Scientist: The target is an HTH cro/C1-type domain-containing protein, with this sequence: MTWTVWSDGHALMAIVITLDRMLQERGMTLSELAGRIDITLAILSILKTGKARAIRFSTLDAICRELQCTPGDLLGHDPAQAQDAD

The starting design is a 76-residue minibinder: DLIKFKSEEEFGEFLVENFPDELLAALVNFDGSQASFEYLLARGRAALEKKFSKKVAEQVYRDFERMLRKEKRKLQ

Modelled complex:
């Protein structure tokens, strides 16, 4: 692979993660979800922040099954957030 | 300069604040393989030693290794 890390790599991402909202709607804690999908809580907490800018499709699938939602319920696209980086 | 984590969630937030984005991406994409495990440990140690004293970096590295071993067991 020849892709390089872009400059500071910290430009605002237009992709947003709404895991907190889904957890609240289902009455489930992050710790409970981590146990149900068998992922380390520290890793799940990183995913919740959206700062990793990545998520495995298998993890996304597991979350969707446990929260009875779709990827579109967990991932959004907010171009205004990226444009507000000024 | 000892760092105490009250929870795994706090530890995750610490890693977000102190690891570069590409290392965070590699971490959440960890597939449990020995090669990925060794890569993450080496890169994690380097990132910690760049930002912290050797003593503090070694302390956090042990917590990071424990976390990765736990995740590796789940993936195996």

How does it sit on the target?

Colleague: Binder helices 1, 2 and 4 cover the target's stretch from D38 to R56. The binder's L15, V16, L24, L27 and V28 gather around target I46, while M67 rests on target A42 and I43. Around them, binder E9, D21 and K74 form salt bridges with target K48, R53 and D38, respectively. All the structures and binding effects here are computed, and none of these binders has been made or tested.

Scientist: What does D21S+E71Q do, in binder helices 2 and 4?

Colleague: It is predicted to strengthen binding, and becomes the running best. S21 gives up the aspartate's salt bridge to target R53 and hydrogen bond to H10. Q71 trades a hydrogen bond with the side chain of target T40 for one with the D38 backbone, and adds packing on I39. A neutral amide may suit the neighborhood of acidic D38 better than glutamate does, but either mutation could be responsible.

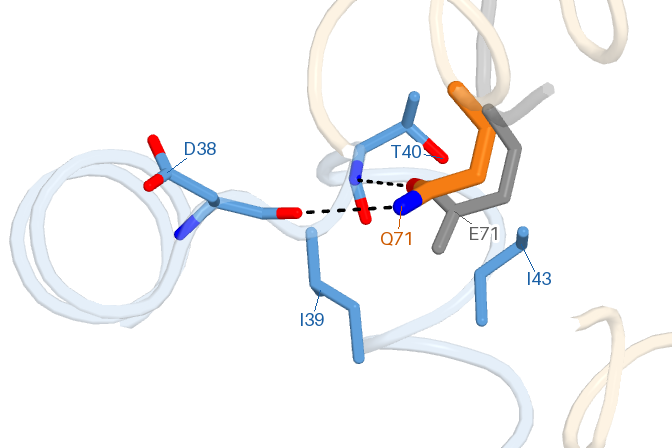
E71Q beside target D38, I39, T40 and I43, with the old side chain gray, the new one orange and target residues blue. Only one of the repeated predictions is pictured each time, with dashes for its possible hydrogen bonds; only those that persist from model to model count as bonds in the text.

Scientist: With those carried forward, what about F11G in helix 1?

Colleague: That variant is predicted to bind worse. F11 only grazes target A42, glycine makes no lasting contact, and binder E8 loses its hydrogen bond to the A42 backbone. Removing a large ring and adding a flexible residue probably loosens the helix.

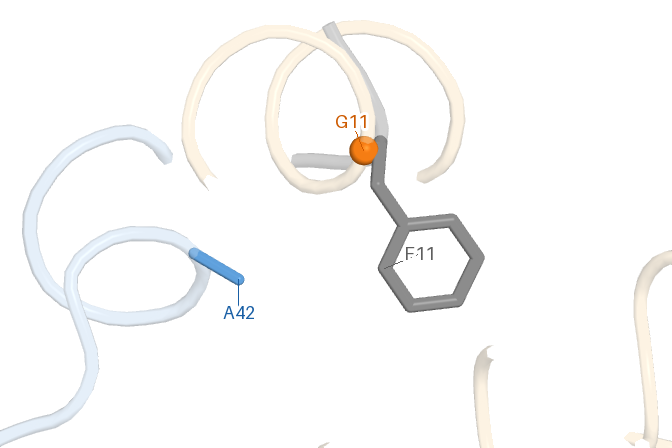
F11G near target A42.

Scientist: And E8A+Q71N?

Colleague: The pair underperforms badly in silico. A8 still touches target L41 and A42 but cannot hydrogen-bond to their backbone as glutamate does. The shorter N71 bonds to target T40 but no longer reaches D38 or I39. Both losses could matter, and this variant cannot separate them.

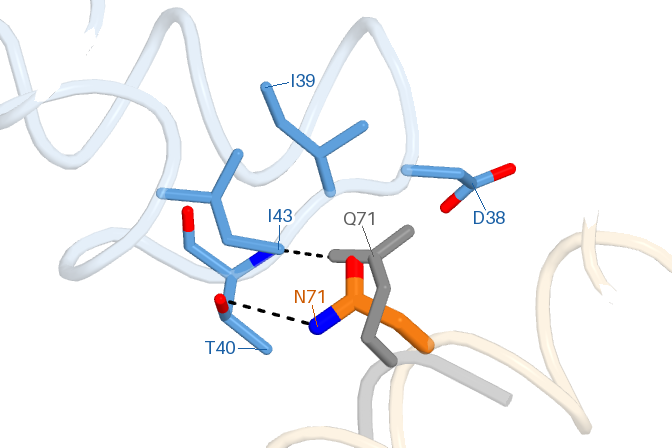
Q71N with target D38, I39, T40 and I43.

Scientist: How does E8K fare on its own?

Colleague: It is predicted to weaken binding sharply. Lysine keeps only the packing on target L41, with no backbone hydrogen bonds. L41 and A42 begin a helix, where exposed backbone NH groups generally favor a negative charge, so a positive side chain is probably a poor partner.

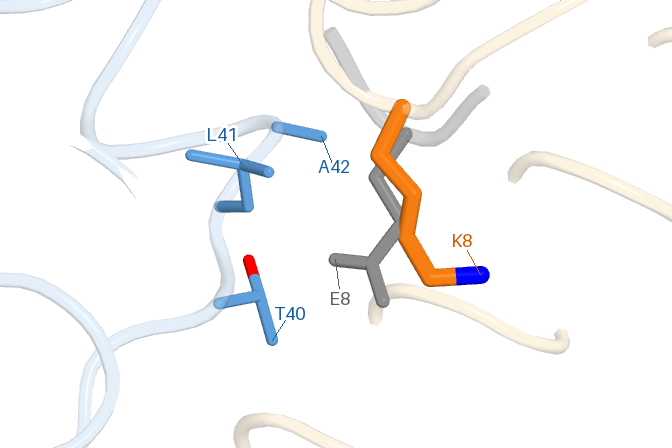
E8K next to target T40, L41 and A42.

Scientist: What happens with V28I in helix 2?

Colleague: The model makes it far less likely to bind. V28 nestles among target I43, I46, L47, A52 and A54, whereas isoleucine touches only I46 and L47. Binder L24 also comes away from target K51 and A52. The pocket seems to fit valine so closely that an extra carbon props the surfaces apart.

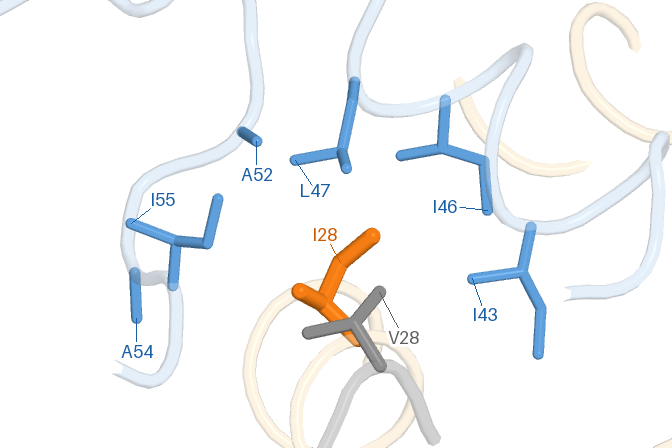
V28I among target I43, I46, L47, A52, A54 and I55.

Scientist: And K70W in helix 4?

Colleague: Predicted binding is about the same. Tryptophan leans on target T40 just as lysine does, and its large ring finds no additional partner. The running best keeps K70.

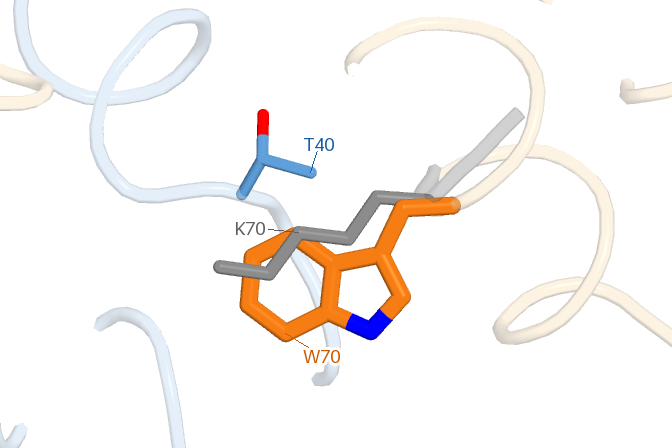
K70W beside target T40.

Scientist: What does V16A do in helix 1?

Colleague: It is predicted to stabilize the complex, so it joins the running best. Valine touches target I46 and K51, while alanine touches T49 and K51. Binder E17 gains a salt bridge to target K51, the E9 backbone bonds to target S45, and L27 reaches target I46, although E8 loses contact with target A42. The smaller side chain may let this part of the helix settle closer.

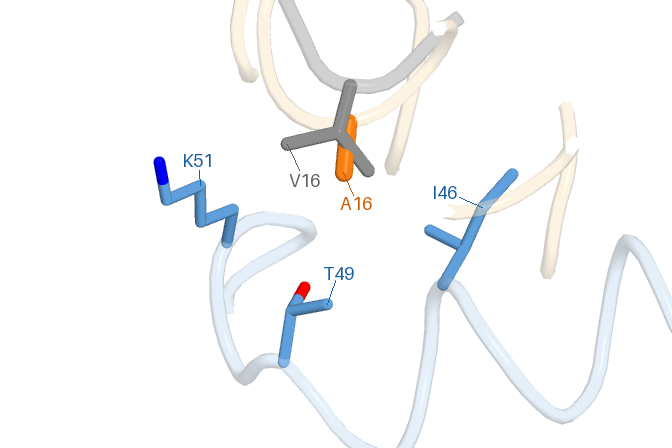
V16A with target I46, T49 and K51.

Scientist: How about K74L, near the binder's C-terminus?

Colleague: It performs much the same in silico and is not carried forward. Leucine lies against target D38, I39 and T40, as lysine does. The starting salt bridge to D38 is already absent in the running best, so the charge seems to add little.

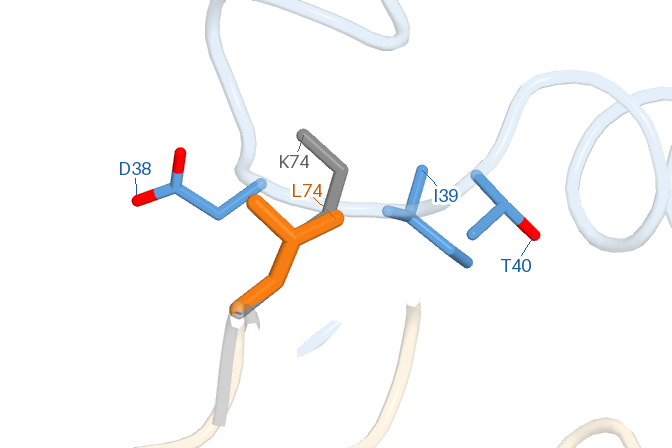
K74L against target D38, I39 and T40.

Scientist: What about G12Y+E17L, both in helix 1?

Colleague: That variant is predicted to bind far worse, and the model cannot place it on the target with confidence. In the running best, G12 just brushes target A42, S45 and I46, so there may be no room for tyrosine. Leucine also cannot form E17's salt bridge to target K51. Either change could be to blame.

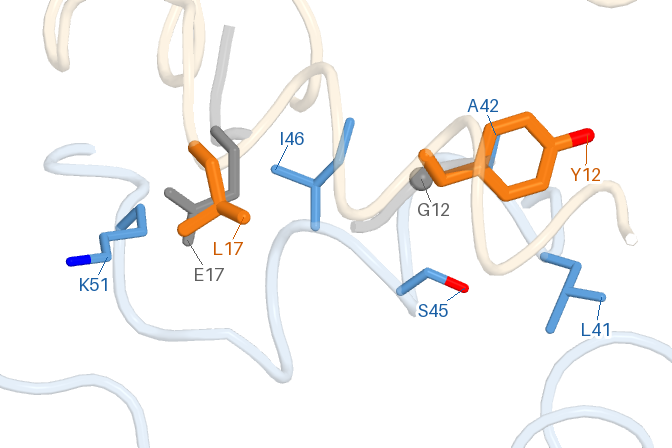
G12Y+E17L with target L41, A42, S45, I46 and K51.

Scientist: And E8D?

Colleague: It leaves predicted binding essentially unchanged, and E8 stays. Aspartate still touches target L41 but loses the hydrogen bond to its backbone. That bond therefore looks dispensable. Taken with the lysine and alanine variants, this suggests that negative charge matters more here than exact reach.

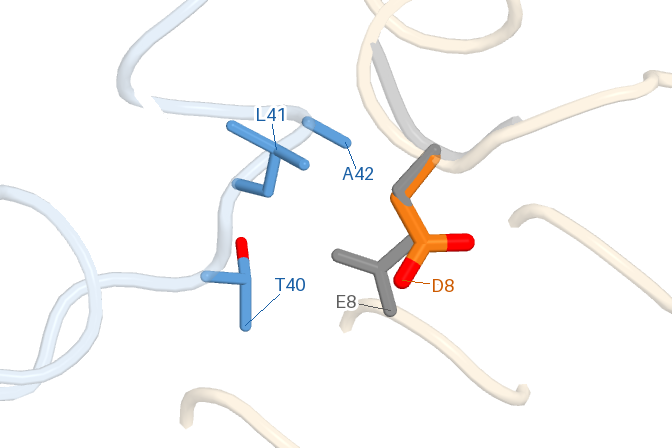
E8D next to target T40, L41 and A42.

Scientist: What does E13R do, further along that helix?

Colleague: By the model, it is about as likely to bind, and it is not kept. Both side chains only skim target S45, which probably explains why reversing the charge matters so little.

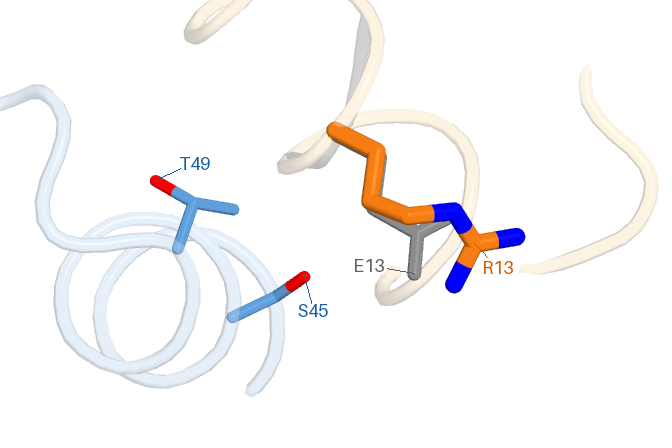
E13R near target S45 and T49.

Scientist: How does K70H+K74N fare in helix 4?

Colleague: It matches the running best in silico without replacing it. H70 still rests on target T40. N74 hydrogen-bonds to the backbone of target D38 but leaves I39 and T40, and binder Q71 loses its own bond to D38. The gains and losses appear to cancel.

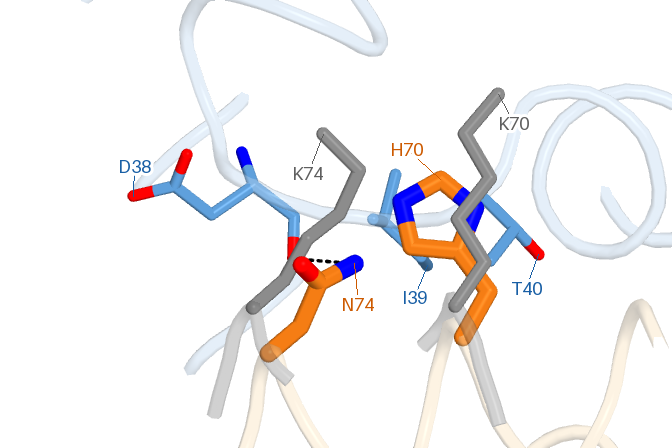
K70H+K74N with target D38, I39 and T40.

Scientist: What happens with L27R in helix 2?

Colleague: It is predicted to destabilize the complex severely. Leucine covers target I43 and I46, while arginine retains only I43. Neighboring binder V28 also loses target A52 and A54. A long, charged side chain likely disrupts this hydrophobic patch, where it finds no acidic partner.

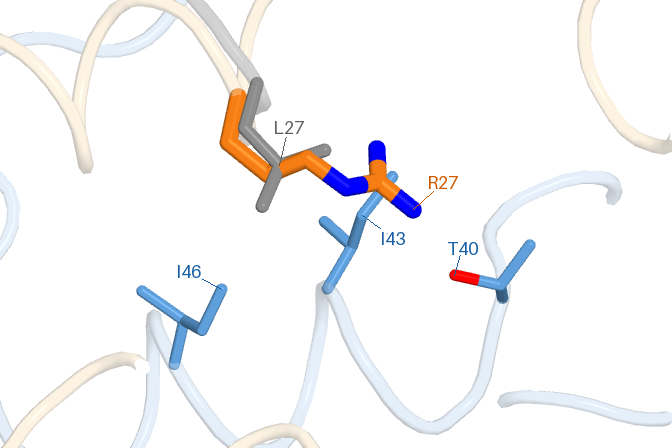
L27R with target T40, I43 and I46.

Scientist: And A25T, in the same helix?

Colleague: It outperforms the running best in silico and takes its place. Alanine hardly reaches target A52 and A54, whereas threonine hydrogen-bonds to the R53 backbone and packs on A54. Binder N29 gains a bond to the target A54 backbone, and S21 meets target R53. Some packing by binder A16, L24 and V28 is lost, but securing this target loop seems to outweigh it.

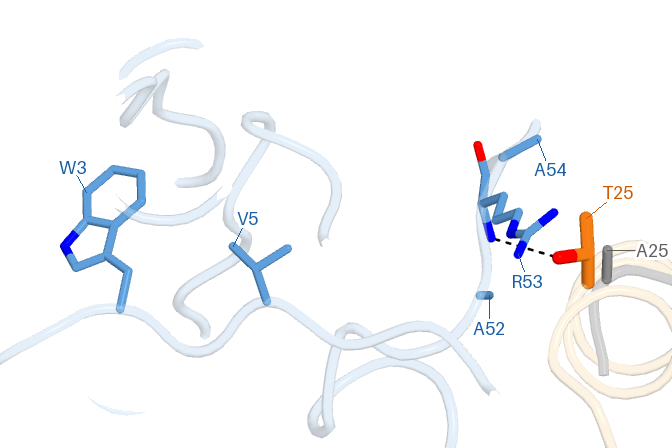
A25T with target W3, V5, A52, R53 and A54.

Scientist: On that background, what does A16M do?

Colleague: Predicted binding becomes much weaker. Methionine adds contact with target K51 to alanine's contact with T49, but binder E17 loses its salt bridge to K51, and binder E9 loses target L30 and its backbone bond to S45. The bulk probably pushes helix 1 outward, which fits alanine also doing better than valine.

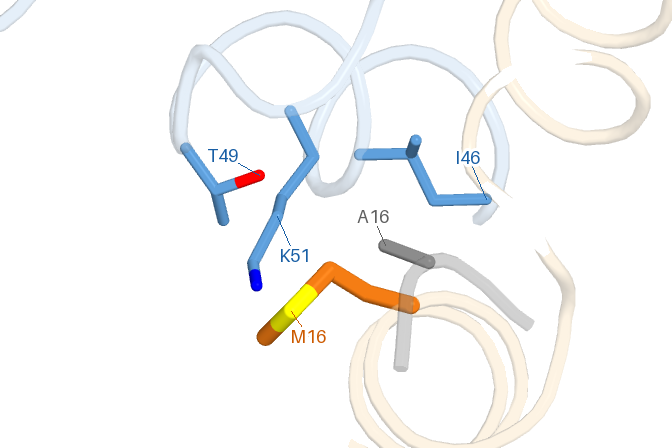
A16M with target I46, T49 and K51.

Scientist: What about E9P+G12K in helix 1?

Colleague: The variant is far less likely to bind, by the model, and has no reliable bound arrangement. Proline cannot make E9's salt bridge to target K48 and may distort the helix. Lysine may crowd the space where G12 approaches target A42, S45 and I46. Their separate effects remain unknown.

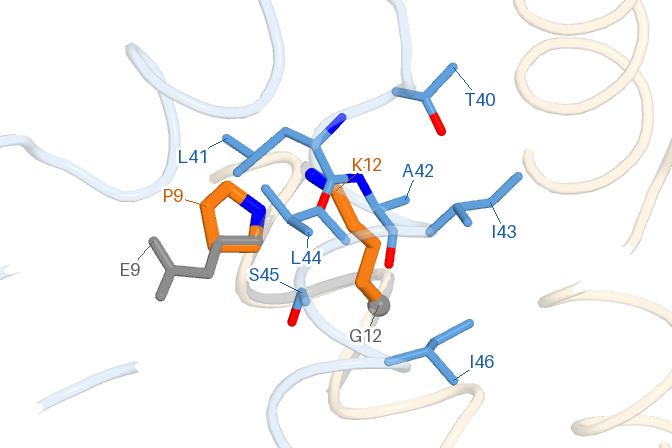
E9P+G12K laid onto the earlier design's pose, beside target residues T40 through I46.

Scientist: Which design is best overall?

Colleague: The one carrying V16A+D21S+A25T+E71Q. It is predicted to bind far better than the starting design, with a confidently modelled interface. Its sequence is: DLIKFKSEEEFGEFLAENFPSELLTALVNFDGSQASFEYLLARGRAALEKKFSKKVAEQVYRDFERMLRKQKRKLQ

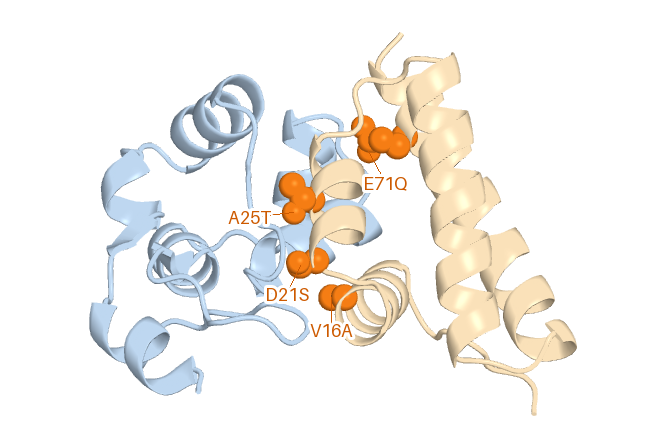
The final complex, with the target pale blue, the binder pale orange and side chains that differ from the start as orange spheres.

Scientist: So what does this target want from a binder?

Colleague: The predictions favor a closely fitted hydrophobic center around target I43, I46 and L47, supplied by binder L15, L24, L27, V28 and M67. Position 27 does better with leucine than arginine, and position 28 with valine than the larger isoleucine.

In binder helix 1, they favor an acidic residue at 8, a small one at 16, and keeping F11. Glycine at 12 and the E9 and E17 salt bridges to target K48 and K51 also look worth keeping, though those positions change only in pairs.

At the edges, they favor neutral polar groups that reach the target's loop backbone: binder T25 and N29 along target R53 to R56, and Q71 at target D38 and T40. Q71 and S21 are supported as a pair. Binder positions 13, 70 and 74 tolerate the substitutions tried. The main things to avoid are extra bulk where the surfaces already meet, charge in the hydrophobic center, a positive residue at binder position 8 and, probably, glycine or proline substitutions in helix 1.